# Design review: an antibody Fv against a DUF6292 protein

The target is a DUF6292 domain-containing protein from Pseudonocardiaceae.

Target sequence: MTDTLVDDYDTHSRGLRAYVASVAGRLGIGMESCCLDTSRPSQAYIALDERLDQFPGRDLALLWDEGSGWIAALDGHGDDDMVIVSRLYGDVMPDPATVARFVTSLNEMAG

Starting Fv, with heavy (HC) and light (LC) chains each numbered sequentially: VH: QVQLVQSGAEVKKPGASVKVSCKAFGYTFTSYPIHWVRQAPGQGLEWVGWIIPSDGSTNYAQKFQGRVTMTRDTSISTAYMELSRLRSDDTAVYYCARRDNFDLALDIWGQGTMVTVSS VL: DIQMTQSPSSVSASVGDRVTIACRASESIDSTLNWYQQRPGKAPQLLIYAASNLESGVPSRFSGSGSGTDFTLTINSLQPEDFATYYCQQLWSLTTTFGGGTKLEIK

Predicted starting complex, target first:
């Protein structure tokens, strides 16, 4: 078996799952509210518990993209019906605590 | 090719309402929020609010809450802003602007609509 | 709401000068800060998004820097077409706000 090609995908997938689990755990959210796509480019989705009163038909969500990092969006649940409301710039995979502070600031934006 | 074209200048009396239109060309109208921004003569830019064209959801600046209504007609790719109970300090150029959904920036602006409230 | 404070409110400069315009947010906005140029009688135009990224077609003499609360727009080697009013804008919150503007005048 050639270790580098197959093991790289397995290591990547496990690493991404662990990272998303750490972020979700920091937010008090279970993995049942998360969707991961570990293909390249990798993506993740976390459904947040809170909604913004101005947008009652939309869920607040975090999206992660391997090229773009973390994005906060209003999900209308239709095909391609996402409205980005904020982004966390810089490191694509910042500490889970940094992502949690980003989410806290989103809740303060609503008020 | 990508552009926003607004309705023409309006002259109104205090207490009236005005409805400004903003027609989108060259892109998928329902994929981008539309912001409204006004500028009184000699003054800076003041945000009025935004609309999500796909479902009509809006968010207004507190100053305009209760007096502004933003709508759209997706069949003709047009956004609208209506401002009621006009007063003289509502005299301004009103712009519509498309917000890029990824870069979070107002990348396309309409030409502006002058609304004059007098007498 | 997040307050955006621009300074100076106006500046006089000559063609070829270097000018720096400051923008300060009342709380951290990460890098969600845009710069617009407005020439007299015209609609604003996007110059810079995400604090430092030049919009397509913007000359390289424009640059933006900063994150958190303190941001700058720098124009190197001013050209006649650069005499305009410049606005910063935060889009960190749902209720976006603009700075008061900086008018750049020819000396």
């Amino acid at each position: 078996m050639t270790d580098t090609l197959v093991d790289d995908y397995d290591t990547h997938s496990r690493g991404l799952r662990a990272y998303v689990a750490s972020v979700a755990g920091r937010l008090g959210i279970g993995m049942e509210s998360c969707c991961l796509d570990t293909s390249r480019p990798s993506q993740a989705y976390i459904a947040l518990d809170e909604r913004l009163d101005q947008f009652p038909g939309r869920d607040l969500a975090l999206l992660w993209d391997e090229g773009s990092g973390w994005i906060a969006a209003l999900d209308g649940h239709g095909d391609d019906d996402m409205v980005i409301v904020s982004r966390l710039y810089g490191d694509v995979m910042p500490d889970p605590a940094t992502v949690a502070r980003f989410v806290t600031s989103l809740n303060e934006m609503a008020g | 090719q990508v552009q926003l074209v607004q309705s023409g200048a309006e002259v109104k009396k205090p207490g009236a309402s005005v409805k400004v239109s903003c027609k989108a060309f060259g892109y998928t109208f329902t994929s981008y929020p539309i912001h409204w921004v006004r500028q009184a003569p000699g003054q800076g830019l003041e945000w009025v609010g935004w609309i999500i064209p796909s479902d009509g959801s809006t968010n207004y600046a507190q100053k305009f809450q209760g007096r502004v209504t933003m709508t759209r007609d997706t069949s003709i790719s047009t956004a609208y802003m209506e401002l009621s109970r006009l007063r003289s300090d509502d005299t301004a150029v009103y712009y519509c602007a498309r917000r890029d959904n990824f870069d979070l920036a107002l990348d396309i602006w309409g030409q502006g609509t002058m609304v004059t409230v007098s007498s | 709401d997040i307050q955006m404070t621009q300074s100076p409110s106006s500046v006089s400069a000559s063609v070829g000068d270097r000018v720096t315009i400051a923008c300060r947010a009342s709380e951290s906005i990460d890098s969600t800060l845009n710069w617009y140029q407005q020439r007299p009688g015209k609609a604003p135009q996007l110059l810079i998004y995400a604090a430092s990224n030049l919009e397509s077609g913007v000359p390289s003499r424009f640059s933006g820097s900063g994150s958190g609360t303190d941001f700058t727009l720098t124009i190197n080697s001013l050209q006649p077409e650069d005499f305009a009013t410049y606005y910063c804008q935060q889009l960190w919150s749902l209720t976006t706000t603009f700075g008061g503007g900086t008018k750049l005048e020819i000396k």

Every structure and binding outcome here is predicted, not measured.

## The HC loops and neighbouring LC position 32

The first variant pairs HC F102→V with LC T32→D. In CDR-H3, HC F102 rests against target S68 and R87, and its backbone hydrogen-bonds to R87. In CDR-L1, LC T32 grazes target R87 and Y89. The prediction reads as a loss in affinity. Valine keeps only the backbone bond. Aspartate bonds to target Y89, but LC D30 loses its bond to that residue's backbone, and HC L104 leaves target R87. These disturbed neighbours may explain the cost, which cannot be assigned to either mutation.

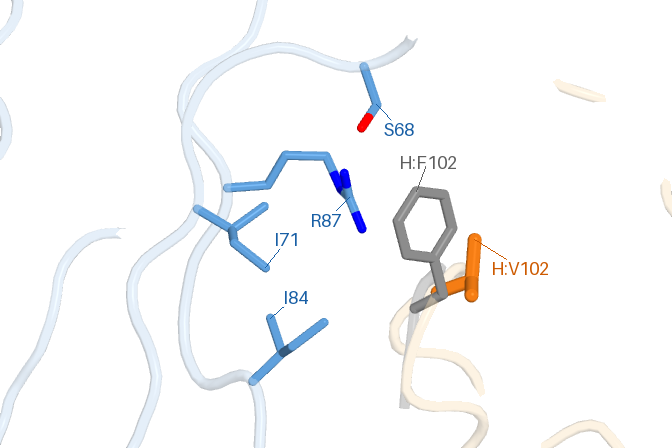
HC F102→V beside target S68, I71, I84 and R87, with the old side chain gray, the new one orange and the target blue. Each close-up shows one of several predicted models, with close polar atoms joined by dashes; the description keeps to bonds found in a majority of the models.

Next come HC S54→E and HC F102→L. The CDR-H2 serine hydrogen-bonds to target R58 and D81, while the phenylalanine lies against target S68 and R87. The pair makes for a far worse predicted binder. No reliable bound structure emerges, so repulsion between the glutamate and target D81 is only a possible cause.

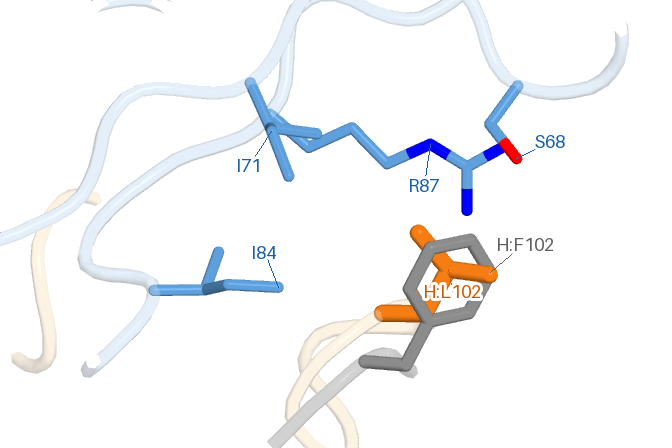
HC F102→L near target S68, I71, I84 and R87.

HC N59→Y enlarges a CDR-H2 residue that just reaches target Q54 and F55. This variant is expected to bind about as tightly as the parent, the best design so far, and is not kept. The ring settles against both residues without evident benefit.

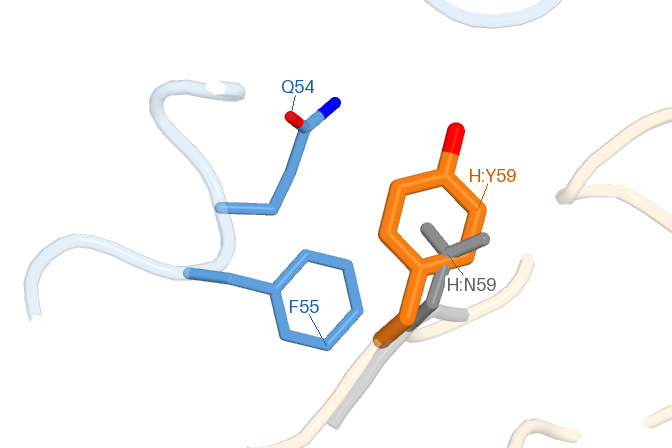
HC N59→Y with target Q54 and F55.

HC L104→I alters a CDR-H3 side chain lying along target I84, S86 and R87. The modelling points to a large loss in affinity and gives no dependable placement for the Fv. Isoleucine branches closer to the backbone than leucine, a shape that may fit this target strand poorly.

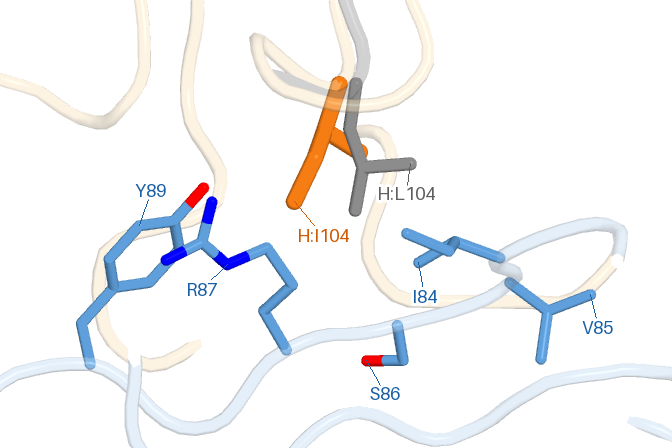
HC L104→I overlaid on the parent's pose, with target I84 to R87 and Y89.

HC F102→S removes the ring that contacts target S68 and R87. The result is an essentially unchanged predicted binder, so the parent stays. Serine retains the backbone bond to target R87, while HC N101 gains contact with target I84 and LC W92 with target M109. The ring appears dispensable.

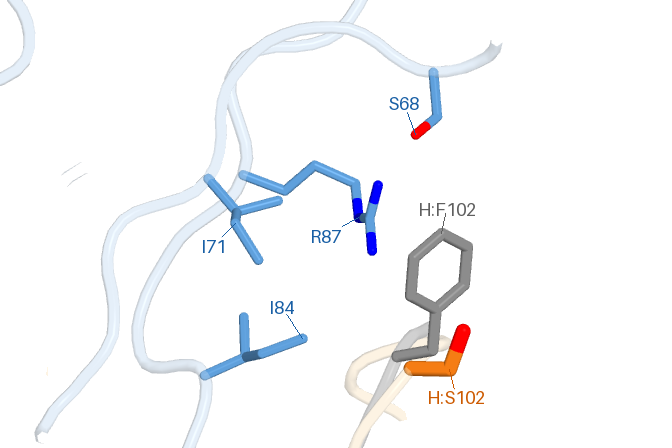
HC F102→S near target S68, I71, I84 and R87.

HC F102→L returns with LC T32→N, replacing the same ring and the threonine that skims target R87 and Y89. This variant is predicted to bind more tightly and becomes the parent. Leucine hardly meets target R87, whereas asparagine hydrogen-bonds to its backbone and lies against target Y89. A neutral amide suits an exposed strand backbone and plausibly supplies the gain, though neither mutation is tested alone.

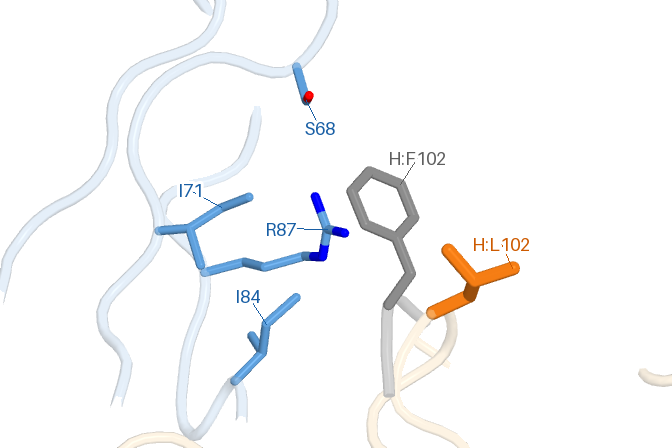
HC F102→L shown with target S68, I71, I84 and R87.

## The LC loops and the HC contacts around target R58 and V83

In CDR-L3, LC L94→I comes with LC T95→S. The leucine contacts target L52 and V85, and the threonine has no stable partner. The computed verdict is a gain in affinity, and both mutations carry forward. Isoleucine touches target F55 as well as L52 and V85, while serine remains unengaged. A better fit to this hydrophobic patch is plausible, although an effect of serine on loop shape cannot be excluded.

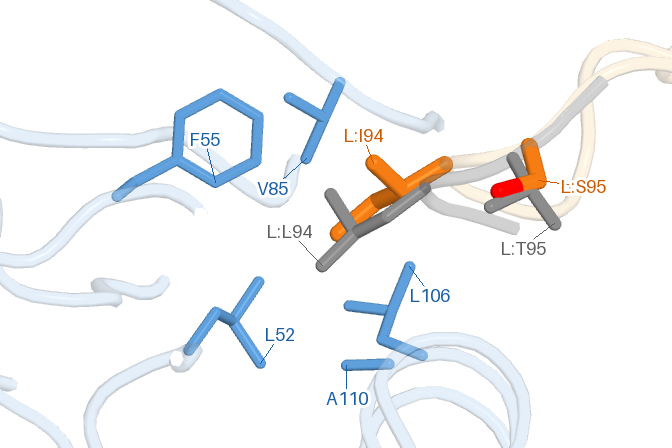
LC L94→I and T95→S with target L52, F55, V85, L106 and A110.

HC D55→T and HC D103→E change two aspartates: the first forms a salt bridge with target R58, and the second brushes target Y89. Together they make for a much weaker modelled binder. With no trustworthy complex to inspect, removal of the charge pairing is a suspect rather than a demonstrated cause.

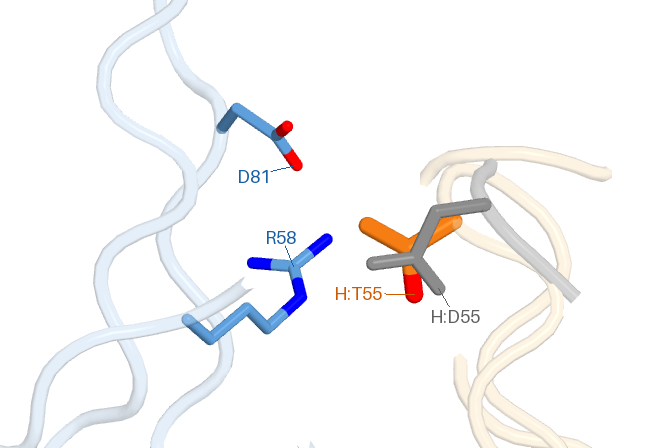
HC D55→T overlaid on the parent's pose, with target R58 and D81.

LC S31→K lengthens a CDR-L1 residue resting on target Y89. Predicted binding is about as tight as the parent's, and serine stays. Lysine makes the same contact, and its charge apparently finds no partner.

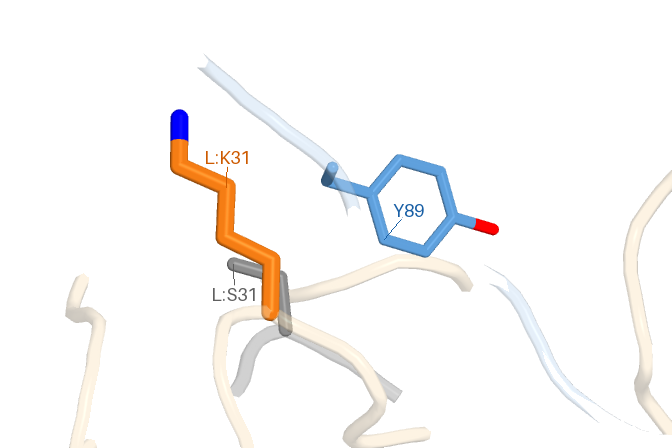
LC S31→K beside target Y89.

HC P33→A, at a CDR-H1 proline that grazes target V83, accompanies HC D55→N at the salt bridge to target R58. The forecast is a large loss in affinity, with no reliable binding geometry. Asparagine has aspartate's shape without its charge, which again suggests that the charge matters, but removing proline could also loosen CDR-H1.

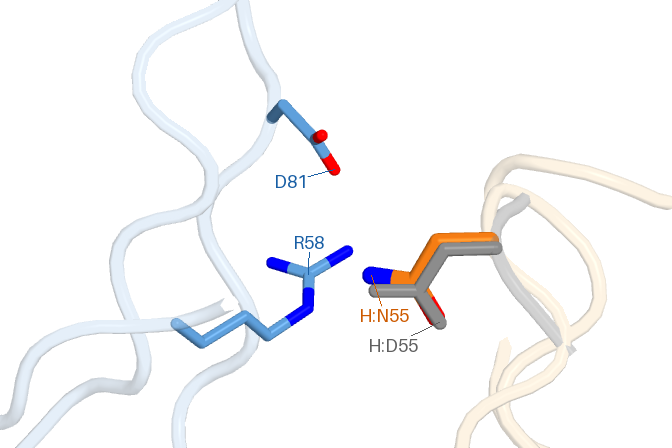
HC D55→N overlaid on the parent's pose, with target R58 and D81.

HC N101→T is paired with LC S93→G. In this parent the asparagine lightly touches target M82, V83 and I84, and the serine has no persistent contact. The combination yields a worse predicted binder. Threonine skims only target I84, while glycine forms a main-chain hydrogen bond with target V85. However, LC N32 and LC W92 lose their bonds to target R87 and S86, respectively, and HC W50 leaves target V85. The new bond probably cannot offset those losses along the strand.

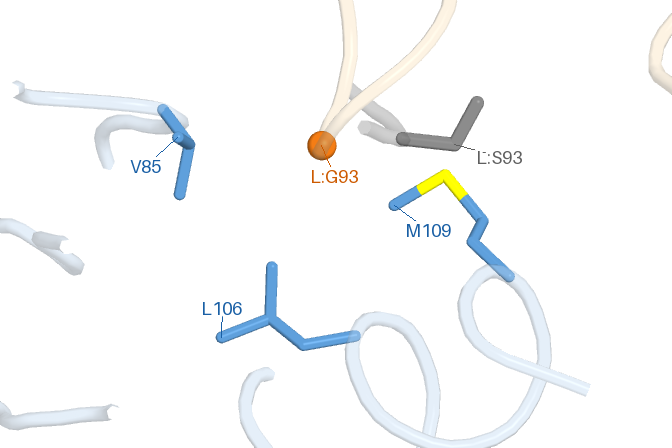
LC S93→G with target V85, L106 and M109.

## CDR-H2 and the LC contacts around target Y89

HC T58→K changes a CDR-H2 residue at the fringe of target Q54 and F55. The variant is computed to bind about as well as the parent and is set aside. Lysine remains just as peripheral, which likely explains the indifference.

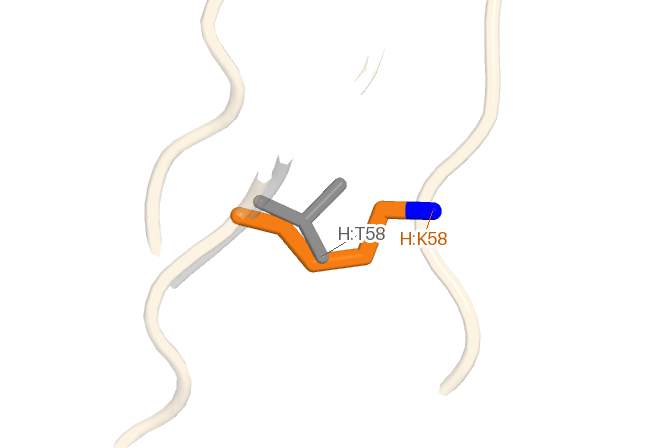
HC T58→K, with no target residue near enough to draw.

LC S31→I comes with LC W92→I. The serine contacts target Y89, while the tryptophan covers target L88, F102 and S105 and bonds through its backbone to target S86. The prediction is a loss in affinity. LC I31 still meets target Y89. LC I92 keeps the backbone bond but trades the ring's contacts for target M109. Elsewhere, HC N101 gains bonds to the target backbone and HC N59 loses one to target Q54. Losing the broad aromatic surface is the likelier cause, though it is not isolated.

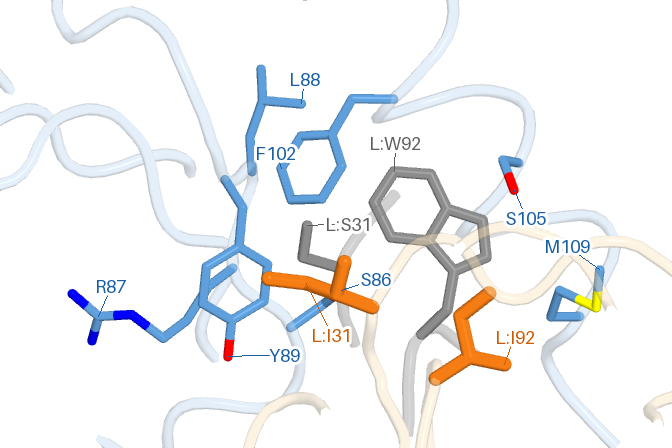
LC W92→I and S31→I with target S86 to Y89, F102, S105 and M109.

HC T58→A trims the threonine bordering target Q54 and F55. It makes for a better predicted binder and becomes the parent. Alanine is no more engaged than threonine, but HC W47 in the framework and LC S95 now reach target A110, while LC I94 leaves target F55. Local contacts do not explain the gain, which may come from a small resettling of the interface.

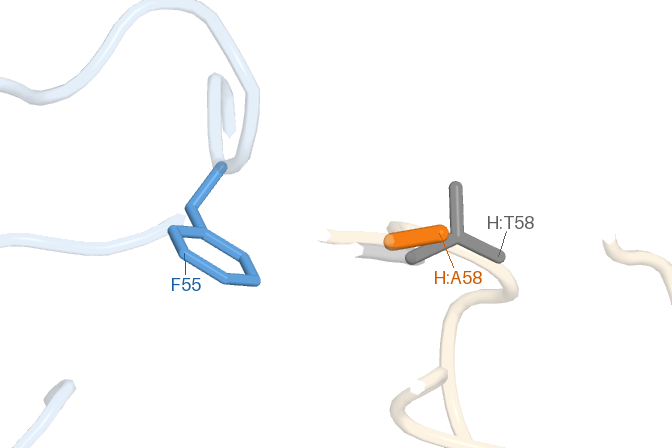
HC T58→A near target F55.

HC N59→Y is tried again, now in a parent where the asparagine hydrogen-bonds to target Q54 and rests on target F55. This variant is expected to bind less tightly. Tyrosine touches both residues but lacks the bond, and LC S95 loses contact with target M109. The earlier, neutral substitution had no such bond to give up, which may explain the difference.

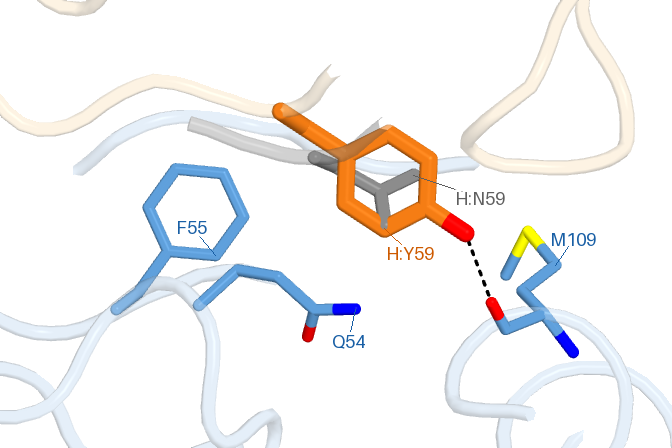
HC N59→Y with target Q54, F55 and M109.

LC S31→K also recurs, at the serine against target Y89. The models suggest no real difference in affinity, and the parent stands. Lysine again preserves the contact, so this position seems tolerant.

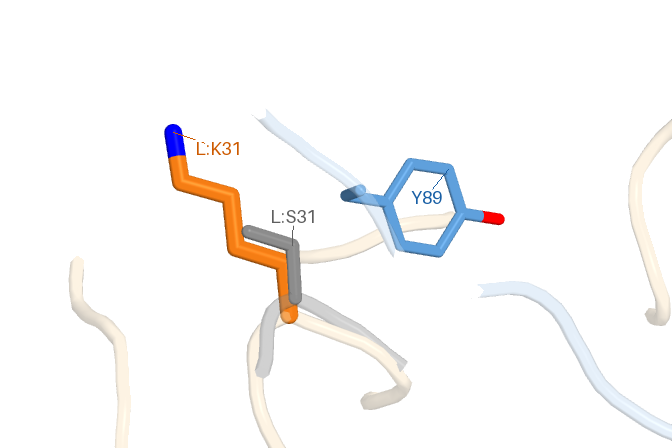
LC S31→K next to target Y89.

HC I52→W is combined with HC D55→Q. The isoleucine sits among target F55, R58 and V83, and the aspartate pairs with target R58. The outcome is a worse modelled binder. Tryptophan keeps target R58 and V83 and spreads over target L74 to G76, D81 and M82, but leaves F55. Glutamine hydrogen-bonds to target R58 and D81, while HC S54 switches its bond from the former to the latter. The wider footprint probably fails to replace the salt bridge and the original hydrophobic fit.

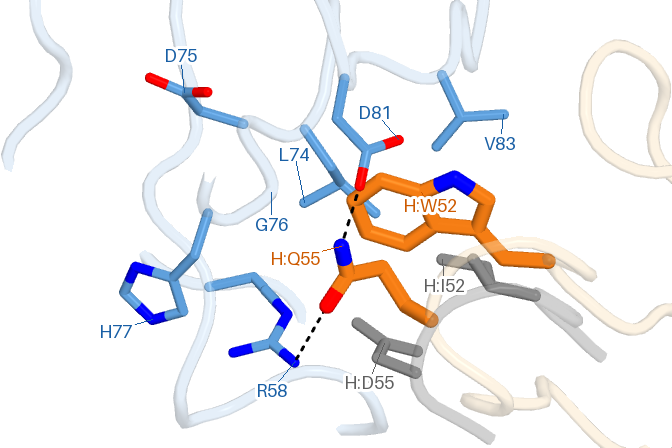
HC I52→W and D55→Q with target R58, L74 to H77, D81 and V83.

## The interface as a whole

The best design carries HC T58→A and F102→L with LC T32→N, L94→I and T95→S. It is predicted to bind far better than the starting Fv, with a confidently modelled interface.

Final sequence: VH: QVQLVQSGAEVKKPGASVKVSCKAFGYTFTSYPIHWVRQAPGQGLEWVGWIIPSDGSANYAQKFQGRVTMTRDTSISTAYMELSRLRSDDTAVYYCARRDNLDLALDIWGQGTMVTVSS VL: DIQMTQSPSSVSASVGDRVTIACRASESIDSNLNWYQQRPGKAPQLLIYAASNLESGVPSRFSGSGSGTDFTLTINSLQPEDFATYYCQQLWSISTTFGGGTKLEIK

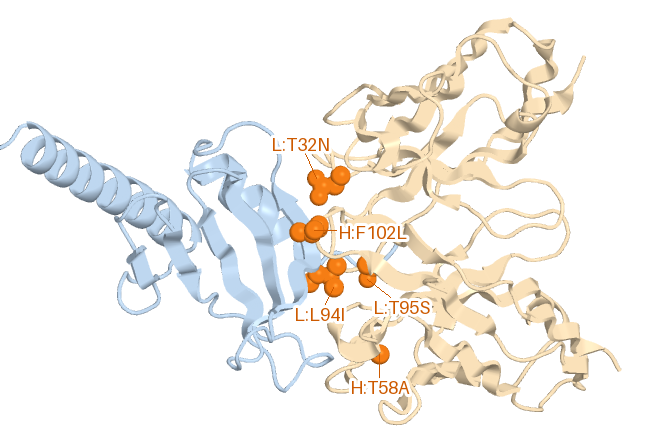
The final complex, with the target pale blue, the binder pale orange and side chains that differ from the start as orange spheres.

The predictions favor a binder that follows the target from I84 to Y89, with HC R99, LC N32 and LC D30 hydrogen-bonding to its backbone and leucine at HC 104 lying alongside. On one flank, they favor hydrophobic HC W50 and I52 over target F55 and V83, an acidic HC D55 facing target R58, and the HC N59 amide bonded to target Q54. On the other, aromatic LC W92 covers target L88, F102 and S105, and aliphatic LC I94 meets target V85 and L106. Alanine is preferred at HC 58, while HC 102 needs no ring and LC 31 accepts lysine without benefit.

The clearest changes to avoid are HC L104→I and, once the bond to target Q54 is present, HC N59→Y. Predicted binding also falls in every variant that replaces HC D55, and in those that enlarge HC 52, shrink LC 92, or put an acid at HC 54 or LC 32, although all of that evidence comes from paired mutations.